Scientist: The target is an alpha/beta hydrolase fold-3 domain-containing protein from Poales.

Target sequence: MEKDPDTIVEFDLFPFIRIYKSGRLERLLGTSVVPACTDPVTGVISKDVPINQTTGVSARLYLPPHIPSHAKLPILVYFHGGGFVIETAASPTYHNYLNSLVSNARILVVSVEYRRAPEHPLPAAYDDCWEVLAWTASGSCPDEWVSIYADLGRVYLGGDSAGGNVTHHMAVKAASQGIKIKGLILCHPWFGGSGSIGSEPEDPVKKENSLKFWRFVYPATTGLDDPFMNPMALEERMDSVYKCEKVLVAVAQKDGLRDRGKLYYDKLNEAVLSGKWDGRVEFYEAEGEDHVFYLHNSSCDKAGEMMQMVVSFID

Starting minibinder: MTREERQKDLLLRMIDIVQADPDKPDEDRLADIADRLRDLETDDEVDQKADLFDFLGYGNIIPIDRRRR

Folding the sequences together gives this model.
């Protein structure tokens, strides 16, 4: 008997996503959402703000409680992870993390709800994140929390995993558009490359699997040395990053992406030491931890250490 | 961790994900579990799935037996 094409798996990127012969998409993880709210633990207030009615792009804004009269806060535009495939700004993982970050750092956060692959392949997520950043930093943002509380002299960009990748590219674009960024926070950023570095295995099968995932989210890519995947493949764009005052790079010792985050830090540190950049770069390595551990195991000592590092970085 | 221990650990994690949907019919669960067994037939397939789980960083989906003490 012929099977229903809505039950025949045509492409299986387990445990992220399946595509059935009918064209149906099934995300297997990162599908839970929580509403914007006043967080009962921290008192942090969040709201969802639509930004583009055509694309559906929006942001979840986070505001700390008890803001002193006339105070202006640093503002962080945040780009969530999930390989450009899973999670949302409304995911419990990110909602809980950002409530905690806003409470500890006393900052305004704009967490981007960007379009995801494969329905909207890259560069859609980059375009959406740019639109939200430009909306935030315009000086005439229509949102009352931004217009009342944001210190636009202290705009930060930050993200984890795929969002760490986005953070770099948004800094490059911000420089080209004359938007001043005070600092970047790259947490376990998703960068790669065709050649193995550090402790990365010399393994053609692993490289092919990495390319398969990258091409799934970005079909028009030139491969693992595409500057969107490998910023070292177009080093002159680092001059744009040198327009930021400071950068924090965080990695985890057991993370498969560790060495690419370290390479990004090393390049920035090289620029500081040679006098090419008058900013500063900070590096944090969580010994014994794996990819984005602090998002999933938020109560452990290393997650607290990571939080303190990020809070200290945002002045 | 031996190759066999690594393969077992991955299979248990995969089964946890397959079983997470309370509304999935039993026959679809069995078919999905069979697919997960086929995903782990060769060393290259085991390595691929391990790399995907490492990329996820999902501590909240790691089988409970890794946290038992």
């Amino acid at each position: 008997m012929e099977k229903d094409p809505d039950t025949i798996v045509e492409f299986d990127l387990f445990p992220f996503i399946r595509i059935y012969k009918s064209g149906r998409l099934e995300r297997l993880l990162g599908t839970s959402v929580v509403p914007a709210c006043t967080d009962p633990v921290t008192g942090v207030i969040s709201k969802d703000v639509p930004i583009n009615q055509t694309t559906g792009v929006s942001a979840r804004l986070y505001l700390p409680p008890h803001i002193p009269s006339h105070a202006k806060l640093p503002i962080l535009v945040y780009f969530h992870g999930g390989g450009f495939v899973i999670e949302t700004a409304a995911s419990p993982t990110y909602h809980n993390y950002l409530n905690s970050l806003v409470s500890n750092a006393r900052i305004l956060v704009v967490s981007v709800e960007y379009r995801r692959a494969p329905e909207h392949p890259l560069p859609a997520a980059y375009d959406d994140c740019w639109e939200v950043l430009a909306w935030t930093a315009s000086g005439s943002c229509p949102d009352e929390w931004v217009s009342i509380y944001a210190d636009l002299g202290r705009v930060y960009l930050g993200g984890d995993s795929a969002g760490g990748n986005v953070t770099h590219h948004m800094a490059v674009k911000a420089a080209s558009q004359g938007i001043k960024i005070k600092g970047l926070i790259l947490c376990h950023p998703w960068f790669g490359g065709s050649g193995s570095i550090g402790s990365e295995p010399e393994d053609p099968v692993k490289k092919e699997n990495s390319l398969k995932f990258w091409r799934f989210v970005y079909p028009a890519t030139t491969g693992l040395d595409d500057p969107f995947m490998n910023p070292m493949a177009l080093e002159e764009r680092m001059d744009s990053v040198y327009k930021c005052e400071k950068v924090l790079v965080a990695v985890a010792q057991k993370d498969g992406l560790r060495d690419r985050g370290k390479l990004y830090y090393d390049k920035l540190n090289e620029a500081v030491l040679s006098g090419k950049w008058d900013g500063r770069v900070e590096f944090y390595e969580a010994e014994g931890e794996d990819h984005v551990f602090y998002l999933h195991n938020s109560s452990c000592d290393k997650a607290g250490e990571m939080m303190q590092m990020v809070v200290s970085f945002i002045d | 961790m031996t190759r066999e221990e690594r393969q077992k650990d991955l299979l248990l994690r995969m089964i946890d994900i397959v079983q997470a949907d309370p509304d999935k019919p039993d026959e679809d669960r069995l078919a999905d579990i069979a697919d997960r067994l086929r995903d782990l037939e060769t060393d290259d397939e085991v390595d691929q799935k391990a790399d995907l789980f490492d990329f996820l960083g999902y501590g909240n989906i790691i089988p409970i037996d890794r946290r038992r003490r």

Colleague: Every structure and outcome here is a computed prediction, with no laboratory measurement behind it.

Scientist: The first round makes L52I and F55W in binder helix 3. L52 rests against target L13 and F213, while F55 sits among target F16, G83, W190, F213 and L257. How is binding strength affected?

Colleague: Predicted binding falls sharply, with no reliable placement of the binder. Tryptophan may overfill the pocket, or isoleucine's branching may fit poorly. The starting design remains our template.

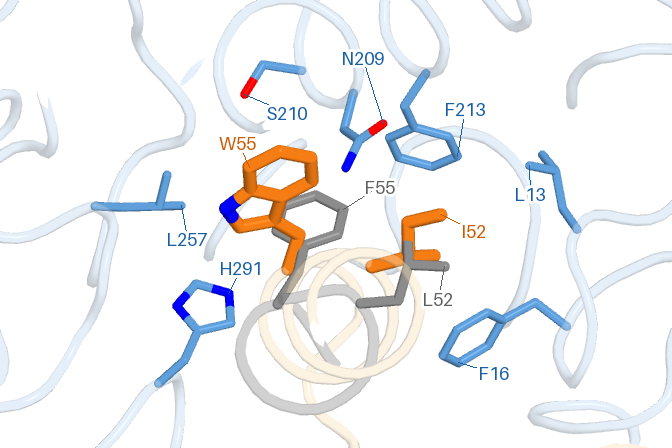
Binder edits L52I and F55W near target L13, F213 and L257, with old side chains gray, new ones orange and target residues blue. Each close-up shows one of several predicted models, with close polar atoms joined by dashes; the discussion ignores those that don't recur across predictions.

Scientist: Binder R36, in helix 2, pairs with target D12 and touches F14. Binder L56, in helix 3, meets target P15, F16 and L29. Is the R36Q, L56A variant predicted to bind better?

Colleague: No, far worse, and its position is uncertain. Losing a salt bridge and hydrophobic bulk could both contribute.

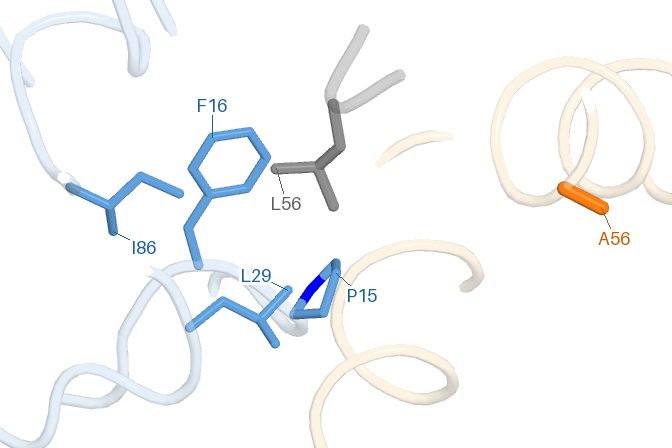
L56A overlaid on the template's pose, near target P15, F16 and L29.

Scientist: Binder D32 forms a salt bridge with target R18, and loop residue G57 hydrogen-bonds through its backbone to target H296. True or false: D32Q with G57M costs binding.

Colleague: True, the predicted loss is large, and no convincing complex emerges. The loop may need glycine's flexibility, though the missing charge could also matter.

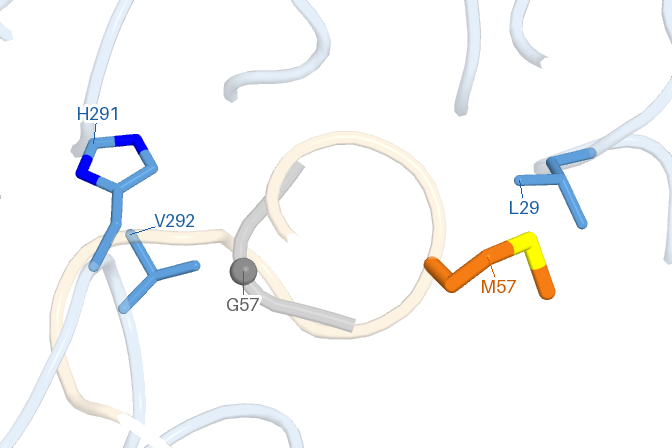
G57M overlaid on the template's pose, near target L29, H291 and V292.

Scientist: In helix 3, Q48 lies against target N209 and D54 grazes target H291. What do Q48Y and D54S do?

Colleague: Predicted binding is about the same, so the template stays. The binder shifts, Y48 still meets target N209, and S54 hydrogen-bonds to target D290. Both positions seem to tolerate these side chains.

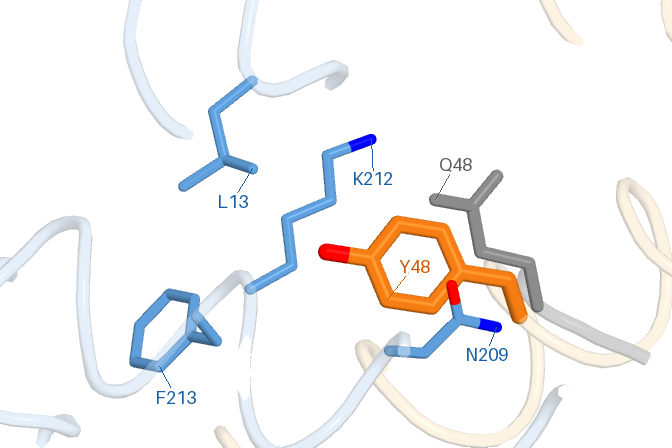
Q48Y beside target N209, K212 and F213.

Scientist: Binder F53, in helix 3, touches target F14 and P15, while loop residue N60 has no lasting partner. Is F53I with N60Q predicted to be better?

Colleague: Yes, and it becomes the template. In a shifted pose, I53 meets target F16 and Q60 reaches target D290 and F293. A smaller hydrophobic residue may let the helix resettle, and glutamine offers extra reach, but neither edit is tested alone.

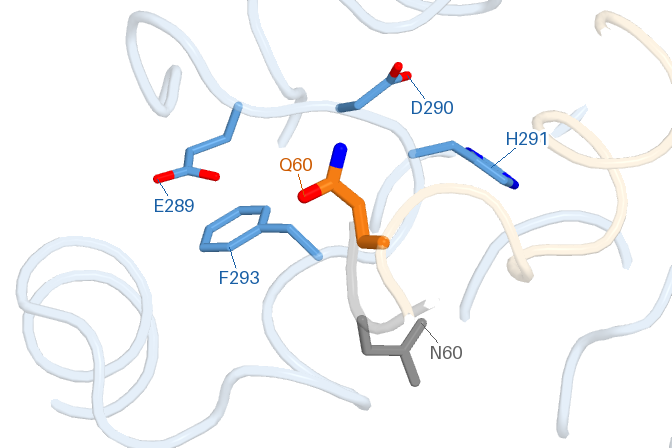
N60Q near target D290 and F293, with the old binder overlaid on the new pose.

Scientist: Binder D47 now brushes target K206, and binder D54 lies near the similarly charged target D290. True or false: D47S with D54E costs binding.

Colleague: True, predicted binding weakens. S47 hydrogen-bonds to target K206, but E54 remains near D290. The longer acid may worsen that repulsion, or serine may give up some attraction to the lysine.

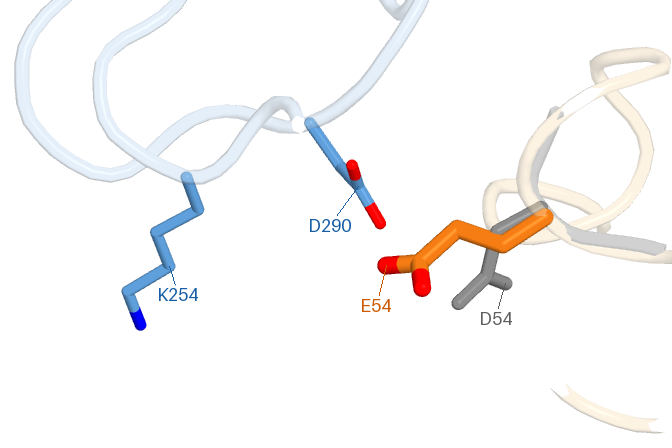
D54E near target K254 and D290.

Scientist: Binder D44, in helix 3, touches target V205. Loop residue Y58 contacts target F16 and I86 and hydrogen-bonds to E87 and the G30 backbone. What is the impact of D44K with Y58F?

Colleague: Modelled binding drops steeply, leaving no dependable pose. Phenylalanine lacks the hydroxyl for those hydrogen bonds, a plausible cause, although the charge reversal may share the blame.

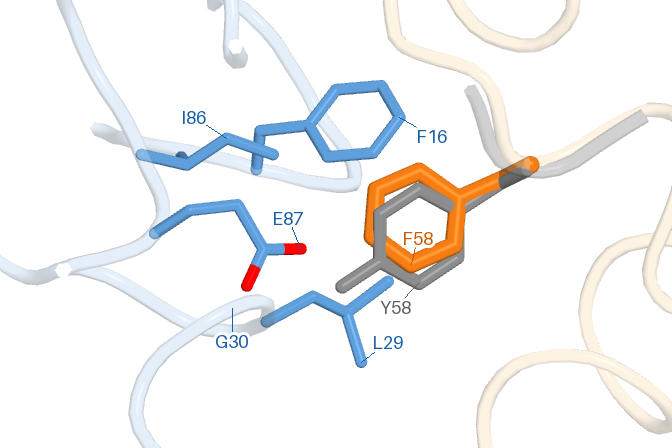
Y58F among target F16, G30, I86 and E87.

Scientist: In the binder's loops, K24 has no regular target contact and I61 leans on target H296. Is the K24N, I61Q variant predicted to bind better?

Colleague: Yes, far better, and both edits join the template. Q61 keeps the H296 contact and adds a hydrogen bond to it, as suits an amide beside histidine. N24 finds no steady partner. The binder also moves, bringing E4 of helix 1 against target V9 and R18, so the gain may go beyond that one bond.

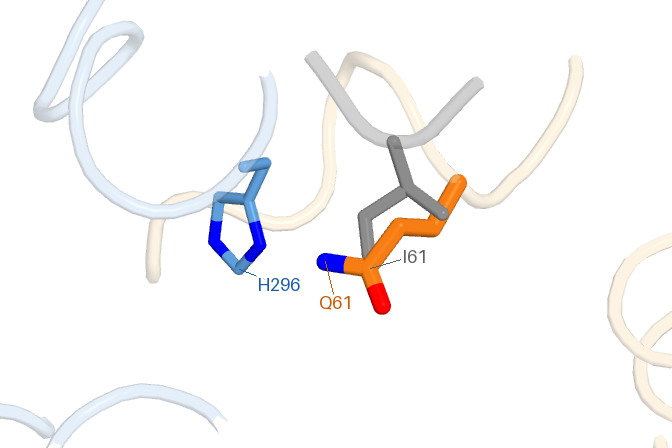
I61Q beside target H296.

Scientist: That E4 hydrogen-bonds through its backbone to target R18, but sits near the acidic D12. Binder D54 only skims target H291. True or false: E4H with D54S costs binding.

Colleague: True, a large loss is predicted. S54 bonds to target D290, but H4 disengages, and binder Q7 and K8 lose contacts as the pose shifts. Since D54S was tolerated earlier, I suspect E4H, though the template then was different.

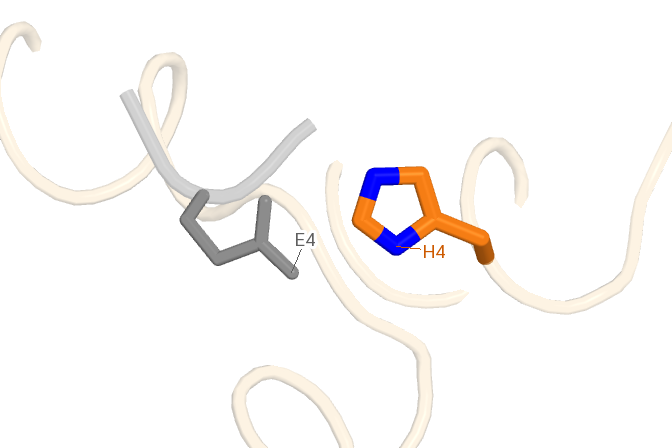
E4H with the old binder overlaid on the new pose and no target residue near enough to draw.

Scientist: Binder F55 nestles against target W190, F213 and L257, and binder L56 against target F16, G82 and I86. How do F55L and L56A affect binding?

Colleague: It is predicted to decrease. L55 keeps target W190 and F213 and gains F16 but loses L257, while A56 retains only F16. The smaller side chains probably underfill this hydrophobic pocket.

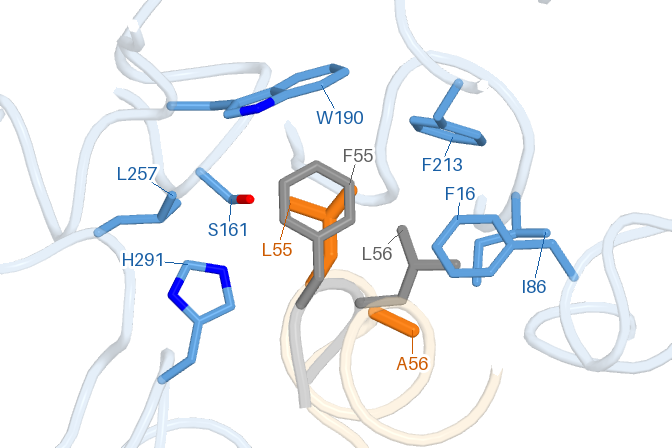
F55L and L56A among target F16, I86, W190, F213 and L257.

Scientist: Next, E4H comes with K49F. E4 contacts target V9 and R18, and K49, in helix 3, lies along target F14 and P15. Is this variant predicted to be better?

Colleague: No, far worse, with no trustworthy placement. Suspicion again falls on E4H, but a rigid ring may also fit badly where lysine's flexible chain lay.

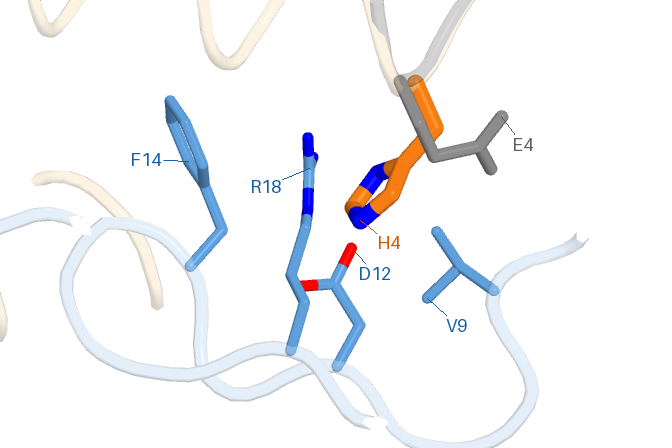
E4H overlaid on the template's pose, near target V9, D12 and R18.

Scientist: Binder loop residue D23 has no stable target partner, while L56 meets target F16, G82 and I86. True or false: D23S with L56A costs binding.

Colleague: True, much of the predicted binding goes. S23 hydrogen-bonds to target S32, A56 reaches only target F16, and the binder shifts, losing E4's contact with target V9 and its bond to R18. An underfilled pocket and a displaced helix 1 may both contribute.

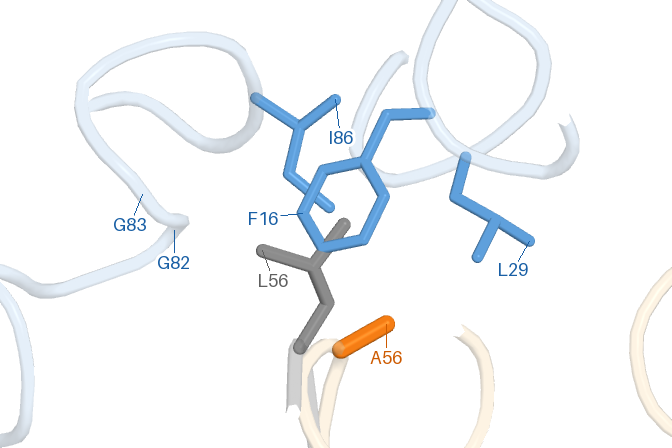
L56A near target F16, G82 and I86.

Scientist: What about F55Q with L56W? These replace the ring against target W190, F213 and L257, and the leucine against target F16, G82 and I86.

Colleague: Computed binding falls heavily, and the complex is poorly defined. Glutamine would put a polar amide in oily surroundings, and tryptophan may be too large for leucine's space.

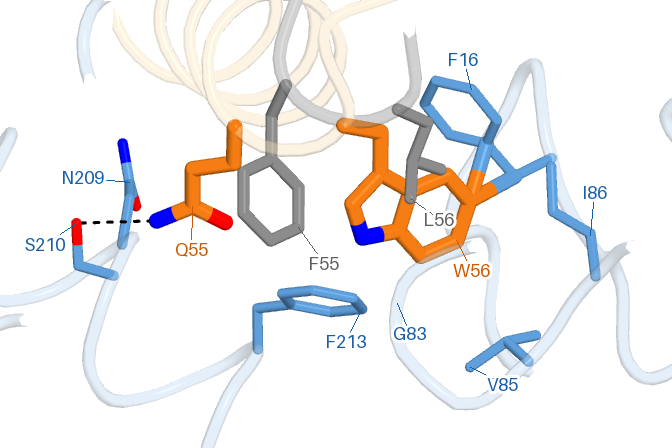
F55Q and L56W near target F16, I86 and F213.

Scientist: Binder L11, in helix 1, touches target F14, P15, L28 and L29, and binder I53 touches target P15 and F16. Is L11W with I53Y predicted to be better?

Colleague: No, far worse. Both rings keep the same partners, so those contacts don't explain it. Elsewhere, binder I15 loses target L29, and binder L37 and K49 lose target F14. Perhaps the added bulk props the surfaces apart.

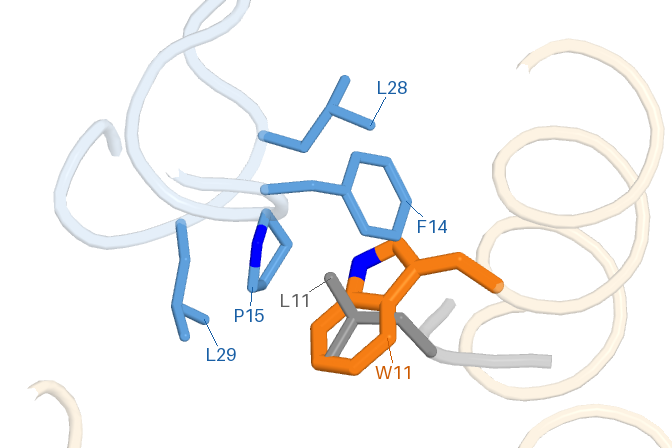
L11W against target F14, P15, L28 and L29.

Scientist: Binder Q7, in helix 1, touches target F14 and hydrogen-bonds to R18. L56 still sits by target F16, G82 and I86. True or false: Q7S with L56N costs binding.

Colleague: True, the expected loss is large, with no credible pose. Serine may be too short to reach R18, and asparagine too polar to replace leucine.

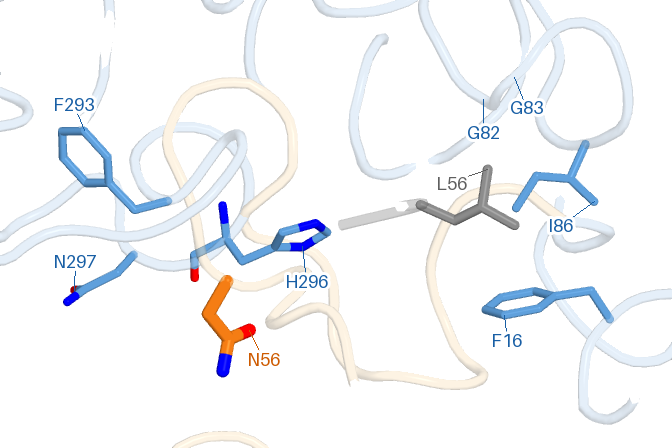
L56N overlaid on the template's pose, near target F16, G82 and I86.

Scientist: Which design comes out best overall?

Colleague: The template carrying K24N, F53I, N60Q and I61Q. It is predicted to bind far better than the start, with a confidently modelled interface.

Final sequence: MTREERQKDLLLRMIDIVQADPDNPDEDRLADIADRLRDLETDDEVDQKADLIDFLGYGQQIPIDRRRR

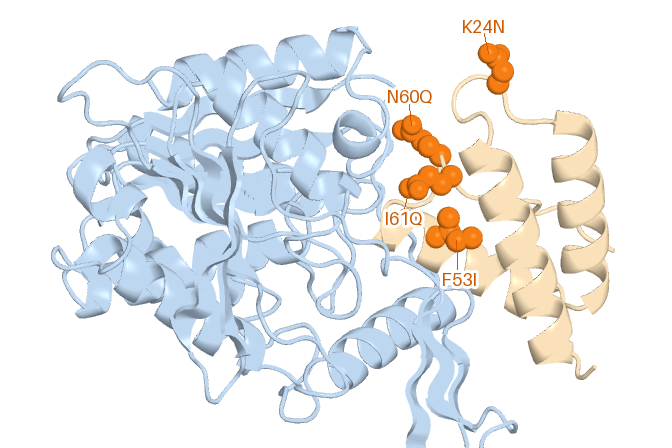
The final complex, with the target pale blue, the binder pale orange and side chains changed from the start as orange spheres.

Scientist: What does this target want from a binder?

Colleague: The predictions favor closely fitted hydrophobic side chains on helix 3: phenylalanine at 55 against target W190, F213 and L257, leucine at 56 against target F16 and I86, and L52 and I53 alongside. On helix 1, L11 covers the target patch of F14, P15, L28 and L29.

Around that core they favor polar partners. Binder E4 and Q7 engage target R18, while K8 and D51 pair with target E26 and K206. In the loop after helix 3, the favored design has glycine at 57, tyrosine at 58 for target G30 and E87, and glutamines at 60 and 61 for target D290 and H296.

They argue against shrinking, enlarging or adding polarity at 55 and 56, bulky rings at 11 and 53, histidine at 4, and removing Y58's hydroxyl. Because the edits come in pairs, each single-position preference remains an inference.